# A minibinder against a DsrE/DsrF-like family protein

The binder covers a patch of helices and loops on a DsrE/DsrF-like family protein. One part of this surface is an acidic stretch with a phenylalanine in its midst, and the other is a helix that presents threonines and a lysine. All structures and outcomes here are computed, so they describe predicted interface quality and nothing measured in an experiment.

Target sequence: MKFRLGIAIVMMAMAVFSTSGPAGAGERYGQQKVVYHINGDGGPEGKLYKAALTNVQNHVNAVGRDNIEVKIVLHGDGLKLLMQAQDDVTLQSAVTSLKTQNVSFLVCNNTLTGRHIDFESELFEVFDDDIVPSGVAELSHLQQQGYTYIKP

Starting binder, 67 residues: SLEDRLDKGLNRVRKLFKMKNGYKKAKPIYKKYIEFMKKYPDLDDDEKEEILSELEAFIEEAEAAAE

A model of the two together, with the target as the first chain:
């Protein structure tokens, strides 16, 4: 009776458990669009920036890189994250790694012009299409487009 | 290894951004590089080799033009 059927059920149960068990945080969270707001100083040696980018990395890992779109809006003192990444290898590596994981860094033009920052020479790997007219307007715009807001 | 070449190529693109005539040529190569790195875990070794060789050729051409 159960002999051969019992073996098949065990093998299918293991396969089902492998696919339907706690498969990982990505299934729990589904598809996400998120905007991170960074406008503050990073503190000593950029520790607050490094913590914020770790939070973004944890978020991407939990949802799955194919299931999430992350935008990081930098304005005010927050631009210092990308200034420090010019020389801080930890920040530099985190920024580059996150860019390969569907994370984009958006830079406020009002901060650039108001502080006389030349983005090509002063900000780590920022291009003209990374620049938005207003950081706060971009935050509002993205939230209206369905991005959830996080201040890390 | 493919990973060593990937890292070396990215550093070559970064150097191009710092050269007087390198920025305009480096920008499109860098964007292709990031898109490749995004897909890299999902590619097989033949696909990785083909794309990486193409990127290395673009970098070499840009380096020659920037000098």
């Amino acid at each position: 009776m159960k002999f051969r059927l019992g073996i098949a059920i065990v093998m299918m149960a293991m396969a089902v458990f492998s696919t339907s068990g706690p498969a990982g945080a990505g299934e729990r969270y589904g598809q996400q669009k998120v905007v991170y707001h960074i406008n503050g100083d990073g503190g000593p040696e950029g520790k607050l920036y490094k913590a914020a980018l770790t939070n973004v990395q944890n978020h991407v890992n939990a949802v799955g890189r194919d299931n999430i779109e992350v935008k990081i809006v930098l304005h005010g003192d927050g631009l210092k994250l990308l200034m420090q990444a010019q020389d801080d290898v930890t920040l530099q590596s985190a920024v580059t790694s996150l860019k390969t994981q569907n994370v984009s860094f958006l830079v406020c033009n009002n901060t650039l012009t108001g502080r006389h920052i030349d983005f090509e020479s002063e900000l780590f790997e920022v291009f003209d299409d990374d620049i938005v007219p207003s950081g706060v307007a971009e935050l509002s715009h993205l939230q209206q487009q369905g991005y959830t807001y996080i201040k890390p | 290894s493919l990973e060593d070449r990937l890292d070396k190529g990215l550093n070559r693109v970064r150097k191009l951004f710092k050269m007087k005539n390198g920025y305009k040529k480096a920008k499109p190569i860098y964007k292709k590089y990031i898109e490749f790195m995004k897909k890299y875990p999902d590619l097989d070794d033949d696909e990785k080799e083909e794309i990486l060789s193409e990127l290395e050729a673009f970098i070499e051409e840009a380096e020659a033009a920037a000098e």

Residues belong to the binder unless marked as the target's. In the starting model, helix 1 sets R14 against target T96 and E125, and F17 against target F127. Helix 2 lays Y23, K27, Y30 and K31 along the acidic stretch, then gathers I34, M37 and K38 around target T100. Each mutant is made from the current lead, initially this design, and compared with it.

## Mutant 1: F17->A + K38->R

F17 in helix 1 rests on target F127, and K38 in helix 2 lies against target T100. The double mutant is superior by the score and becomes the current lead.

A17 only grazes target E120, while R38 forms a backbone hydrogen bond with target R65. The binder shifts, so that K18 hydrogen bonds to target Q86, and Y23 meets target F119 and bonds to the backbone of target D128. Removing a bulky ring may allow this resettling, but neither substitution can be credited alone.

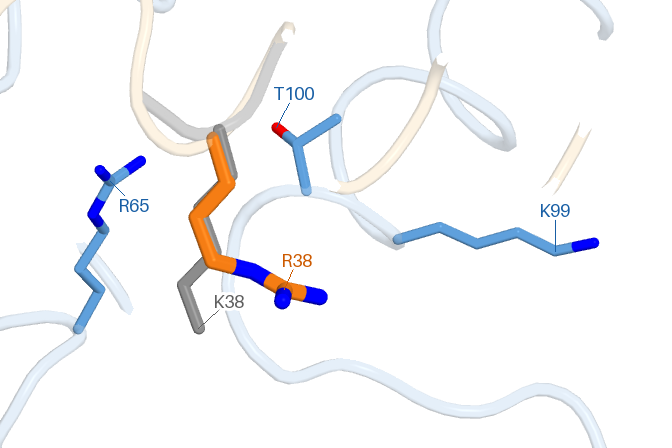
K38->R near target R65, K99 and T100, with the old binder laid onto the new pose, the old side chain gray, the new one orange and target residues blue. The close-ups each come from a single predicted structure, whose polar contacts are dashed; the text goes by what most predictions agree on, which may be fewer bonds.

## Mutant 2: K27->N

K27 in helix 2 lies against target F127 and forms salt bridges with target D128 and D129. By the score, asparagine is far inferior.

The binder can no longer be placed with confidence. A short, neutral amide probably replaces neither the hydrocarbon stem that covers the ring nor the charge that meets the aspartates.

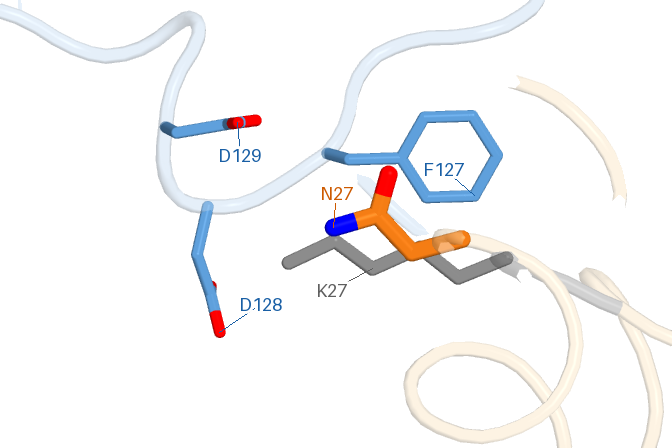
K27->N beside target F127, D128 and D129.

## Mutant 3: D7->M

D7 in helix 1 touches target I7. Methionine proves superior by the score and is carried forward.

M7 has no consistent partner on the target, so new contacts do not explain the gain. Removing a charge beside a nonpolar residue may help, as may methionine's greater preference for helices.

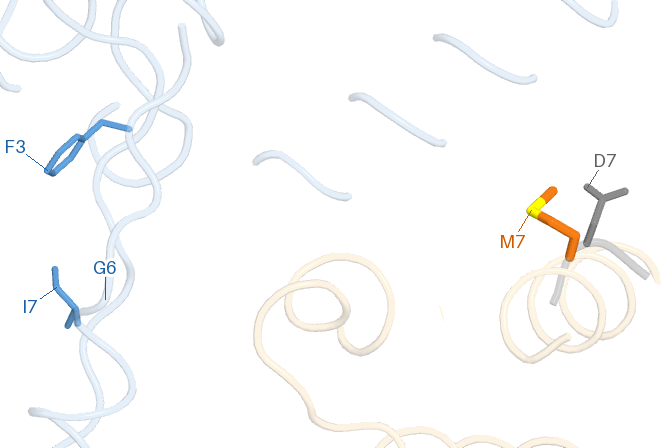
D7->M with target F3, G6 and I7.

## Mutant 4: Y30->F

Y30 in helix 2 hydrogen bonds to target K99 and E125, and its ring sits against target E125 and F127. This mutant is far inferior to the current lead by the score.

No reliable binding arrangement emerges. Since phenylalanine lacks only the hydroxyl, that group's hydrogen bonds likely help fix the binder in place.

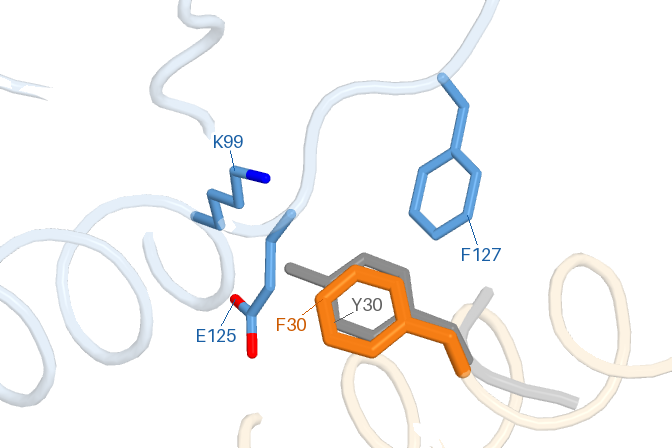
Y30->F among target K99, E125 and F127.

## Mutant 5: M37->Y

M37 in helix 2 leans on target T100. Tyrosine here comes out far inferior by the score.

Y37 still touches target T100, but the binder moves and K18 loses a hydrogen bond to the backbone of target L123. A rigid ring may fit poorly where flexible methionine can adapt to the surface.

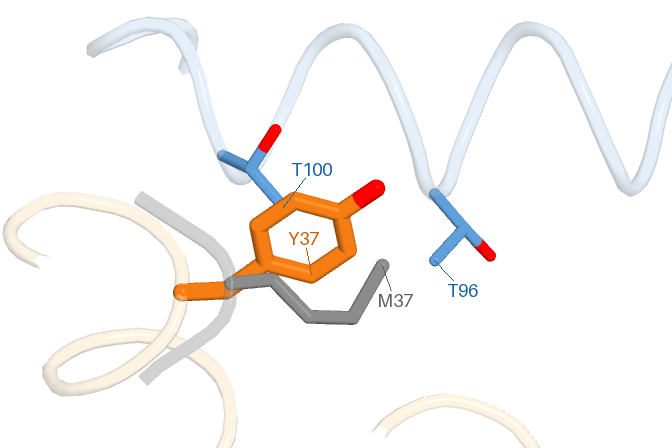
M37->Y next to target T96 and T100.

## Mutant 6: R14->W

R14 in helix 1 hydrogen bonds to target T96, contacts target F124 and forms a salt bridge with target E125. The score is essentially unchanged, and the current lead keeps arginine.

W14 spreads over target F124, E125 and F127 in a shifted pose. E3 gains a salt bridge with target R65, L6 meets target T100, and M7 meets target T96. Hydrogen bonds disappear from K18 to target Q86 and L123, and from Y30 to target E125. The new contacts appear roughly to offset the lost ones.

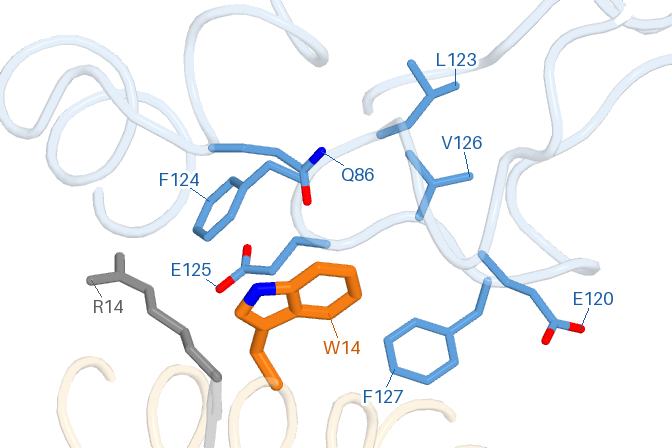
R14->W with target residues including Q86, L123, F124, E125 and F127.

## Mutant 7: K27->M

In the current lead, K27 covers target F127 and pairs with target D128. The methionine mutant is far inferior by the score.

M27 preserves the ring contact but cannot form the salt bridge. As the binder repositions, R14 reaches target Q92 and Y23 bonds to the backbone of target V126, while K18 loses its bonds to the backbone of target E120 and L123. Nonpolar contact alone seems insufficient at position 27.

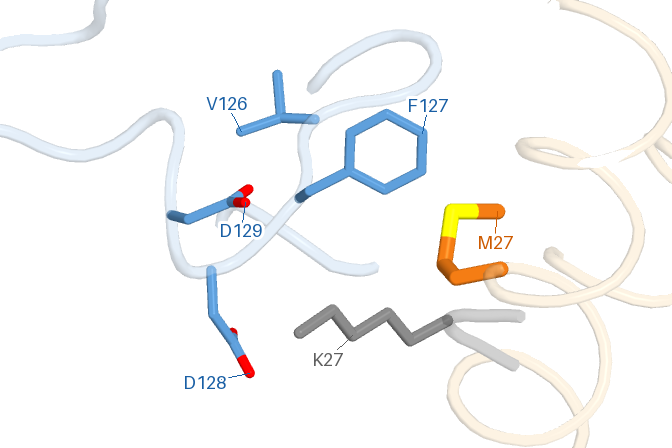
K27->M alongside target V126, F127, D128 and D129.

## Mutant 8: K27->E

This substitution reverses the charge of the lysine that contacts target F127 and D128. The result is far inferior by the score.

E27 still lies on target F127 but brings a negative charge close to target D129. K24 picks up a salt bridge to target D128, Y23 moves its hydrogen bond from the backbone of target D128 to that of V126, and K18 lets go of target Q86 and L123. Taken with asparagine and methionine, glutamate suggests that this acidic patch favors a positive charge at position 27.

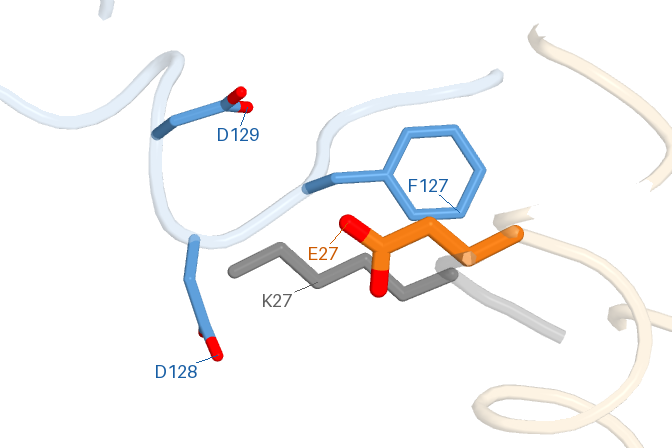
K27->E facing target F127, D128 and D129.

## Mutant 9: R14->I + Y23->H

R14 engages target T96, F124 and E125. Y23, early in helix 2, touches target F119, E120 and F127 and bonds to the backbone of target D128. Together the substitutions give a design far inferior by the score.

Its position on the target is uncertain. Isoleucine cannot reproduce arginine's polar bonds, and histidine has less reach than tyrosine, so either or both could be responsible.

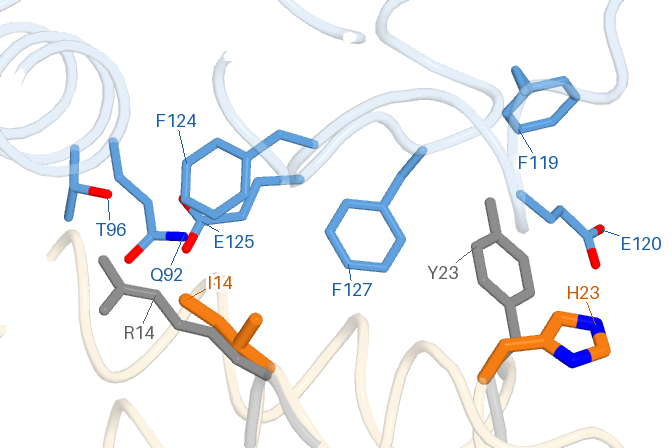
R14->I + Y23->H laid onto the earlier pose, with target T96, F119, E120, F124, E125 and F127.

## Mutant 10: Y30->H

Y30 links target K99 and E125 through hydrogen bonds and also contacts target F127. Histidine is inferior by the score.

H30 keeps the hydrogen bond to target E125 and the packing against target E125 and F127, but loses the bond to target K99. Retaining part of the polar network may explain why it costs less than phenylalanine.

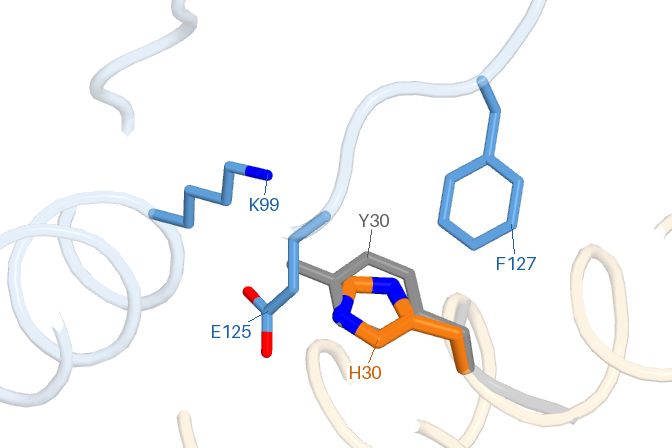
Y30->H with target K99, E125 and F127, the old binder superposed on the new pose.

## Mutant 11: I34->Q

I34 in helix 2 nestles against target K99 and T100. With glutamine, the design is far inferior by the score.

The prediction offers no dependable pose. Isoleucine plausibly covers the target's lysine stem and threonine methyl group, a nonpolar surface less suited to a flexible amide.

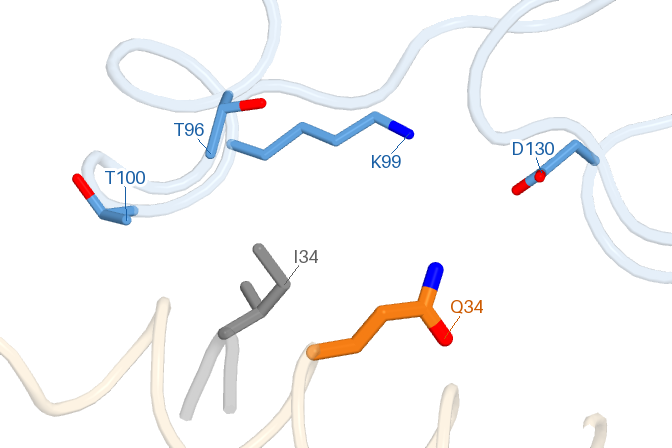
I34->Q near target T96, K99, T100 and D130.

## Mutant 12: R14->Y

R14 spans target T96 on the helix and target F124 and E125 on the loop. By the score, the tyrosine mutant is far inferior.

No trustworthy placement is found. Losing the salt bridge is a likely cause, although tryptophan shows that the charge can be replaced. Tyrosine's smaller ring may not supply enough compensating contact.

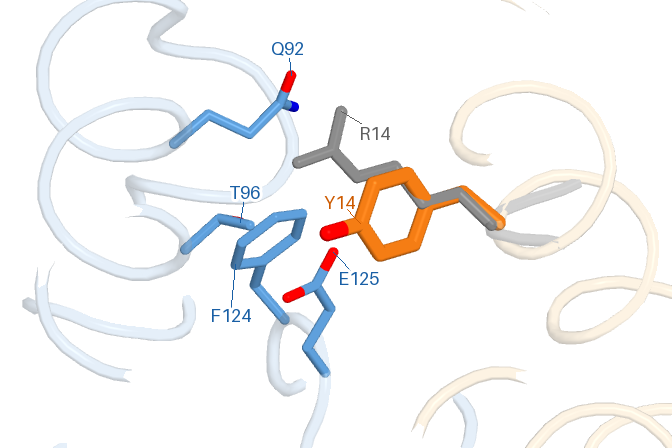
R14->Y laid onto the earlier pose beside target Q92, T96, F124 and E125.

## Mutant 13: R38->F

In the current lead, R38 in helix 2 rests against target T100. Phenylalanine turns out inferior by the score.

F38 touches target R65 and T100 and makes a backbone hydrogen bond with target R65, so the contacts do not explain the decline. A flexible, charged side chain may simply suit this polar spot better.

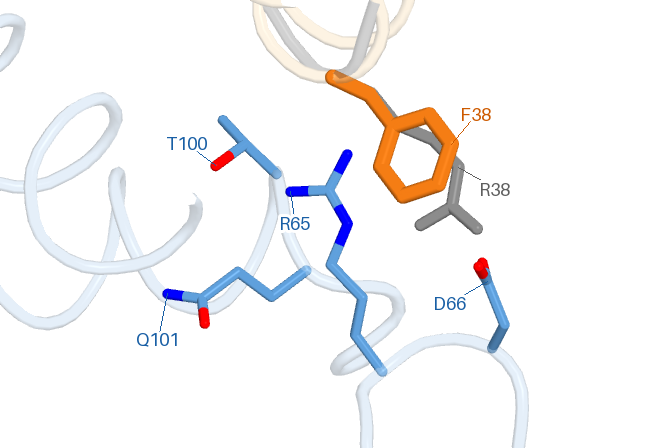
R38->F with target R65, D66, T100 and Q101, the old binder aligned to the new pose.

## Mutant 14: M37->F

The partner of M37 is target T100. This mutant is far inferior to the current lead by the score.

F37 keeps that partner, leaving no obvious lost contact to blame. Because tyrosine fares similarly, the likely difficulty is the bulk or rigidity of the ring.

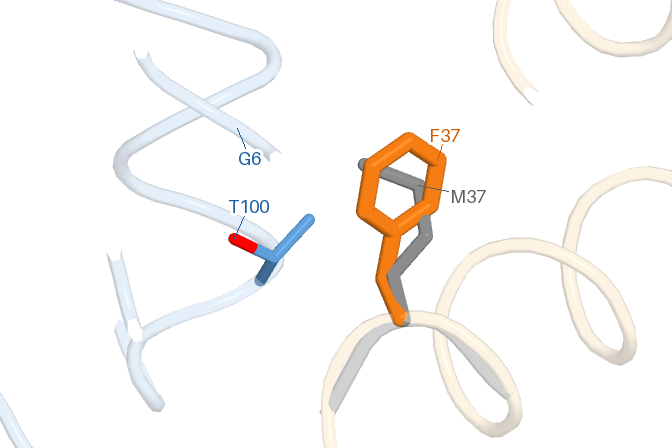
M37->F with target G6 and T100, the old binder laid onto the new pose.

## Mutant 15: Y23->N

Y23 lies against target F119, E120 and F127 and hydrogen bonds to the backbone of target D128. Asparagine is far superior by the score, and this mutant becomes the current lead.

N23 stays in contact with target E120 and F127 and bonds to the backbone of target V126. A17 now reaches target F127, while K18 gives up its bonds to the backbone of target E120 and L123. The compact amide may let the binder settle more closely around target F127. The bond to target V126 is probably not the whole reason, since Y23 also makes one in mutants 7 and 8.

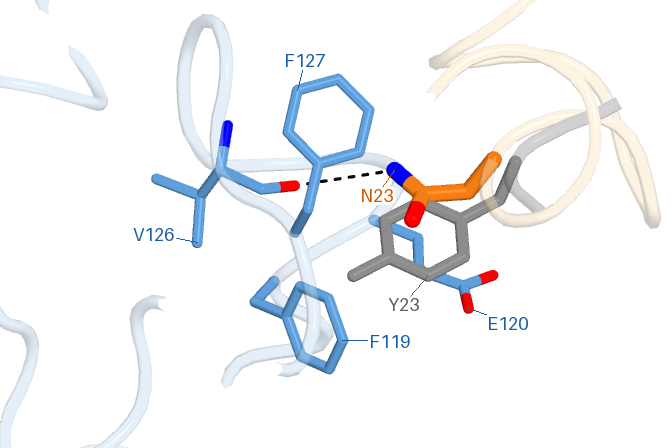
Y23->N among target F119, E120, V126 and F127, the old binder superposed on the new pose.

## Mutant 16: N11->Q + Y40->W

Neither N11 in helix 1 nor Y40 in helix 2 has a persistent contact with the target. The mutant is about level by the score and is not carried forward.

Q11 and W40 likewise find no regular partner, which probably explains why these conservative substitutions matter little.

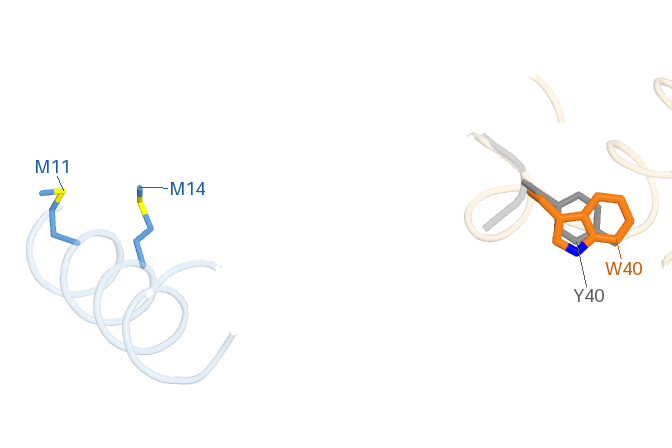
Y40->W with target M11 and M14.

## Mutant 17: K31->Y

K31 in helix 2 forms a salt bridge with target D129. The score hardly moves, so lysine stays.

Y31 leans on target F127, K27 takes over the salt bridge to target D129, and R14 gains contact with target Q92. Cover from K27 may be what makes this charge dispensable.

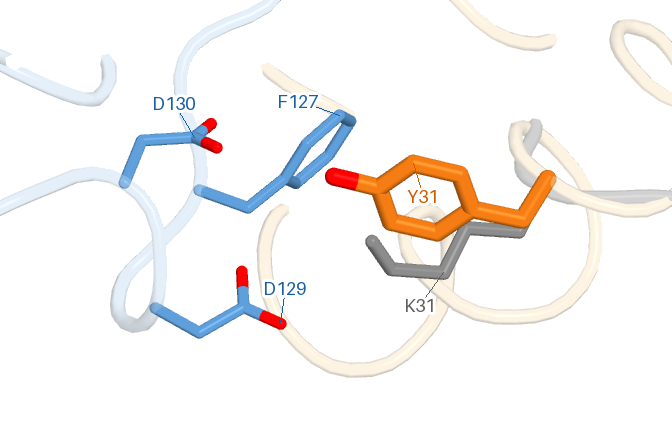
K31->Y beside target F127, D129 and D130.

## Mutant 18: K25->L

K25 in helix 2 makes no lasting contact with the target. Leucine is comparable by the score, and the current lead stands.

L25 also stays clear of the target, although Y30 gains packing against target K99. The position seems to lie outside the binding face.

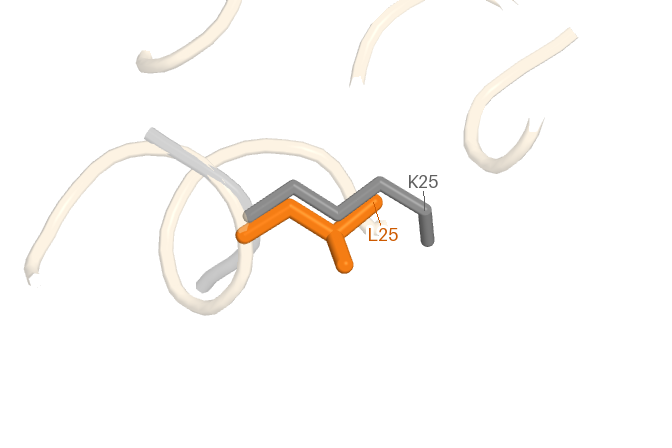
K25->L, with no target residue close enough to draw.

## The final design

The best design overall is mutant 15, which carries D7->M + F17->A + Y23->N + K38->R. It is far superior to the start by the score, and its interface is predicted with confidence.

Final binder: SLEDRLMKGLNRVRKLAKMKNGNKKAKPIYKKYIEFMRKYPDLDDDEKEEILSELEAFIEEAEAAAE

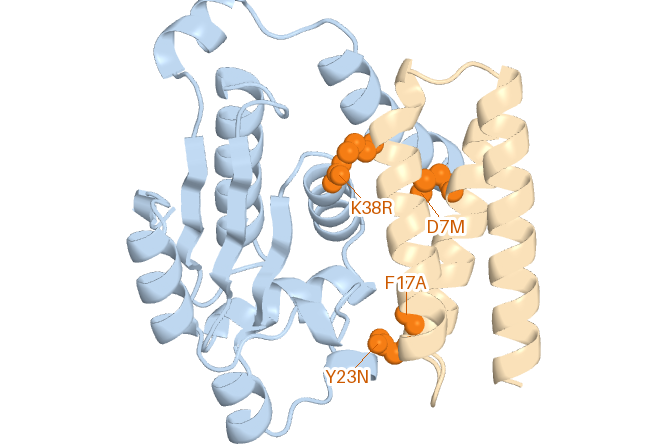
The whole final complex, with the target pale blue, the binder pale orange and side chains that differ from the start as orange spheres.

## What this target wants from a binder

The predictions favor a binder that surrounds target F127 and bonds to its polar neighbors. Position 27 does best with lysine, which covers the ring and pairs with target D128. Position 30 favors tyrosine, whose hydroxyl can link target K99 and E125. At position 23, compact asparagine is preferred to tyrosine, with a small alanine at 17 also meeting target F127. R14 joins target T96 to E125, and of its tested replacements only tryptophan holds level. K24 and K31 add salt bridges to target D128 and D129, though position 31 also accepts tyrosine.

Around target T100, the predictions favor nonpolar, nonaromatic side chains, as in I34 and M37, and arginine over phenylalanine at 38. They argue against removing or reversing the charge at 27, dropping the hydroxyl at 30, placing tyrosine at 14 or glutamine at 34, and putting aromatic rings at 37.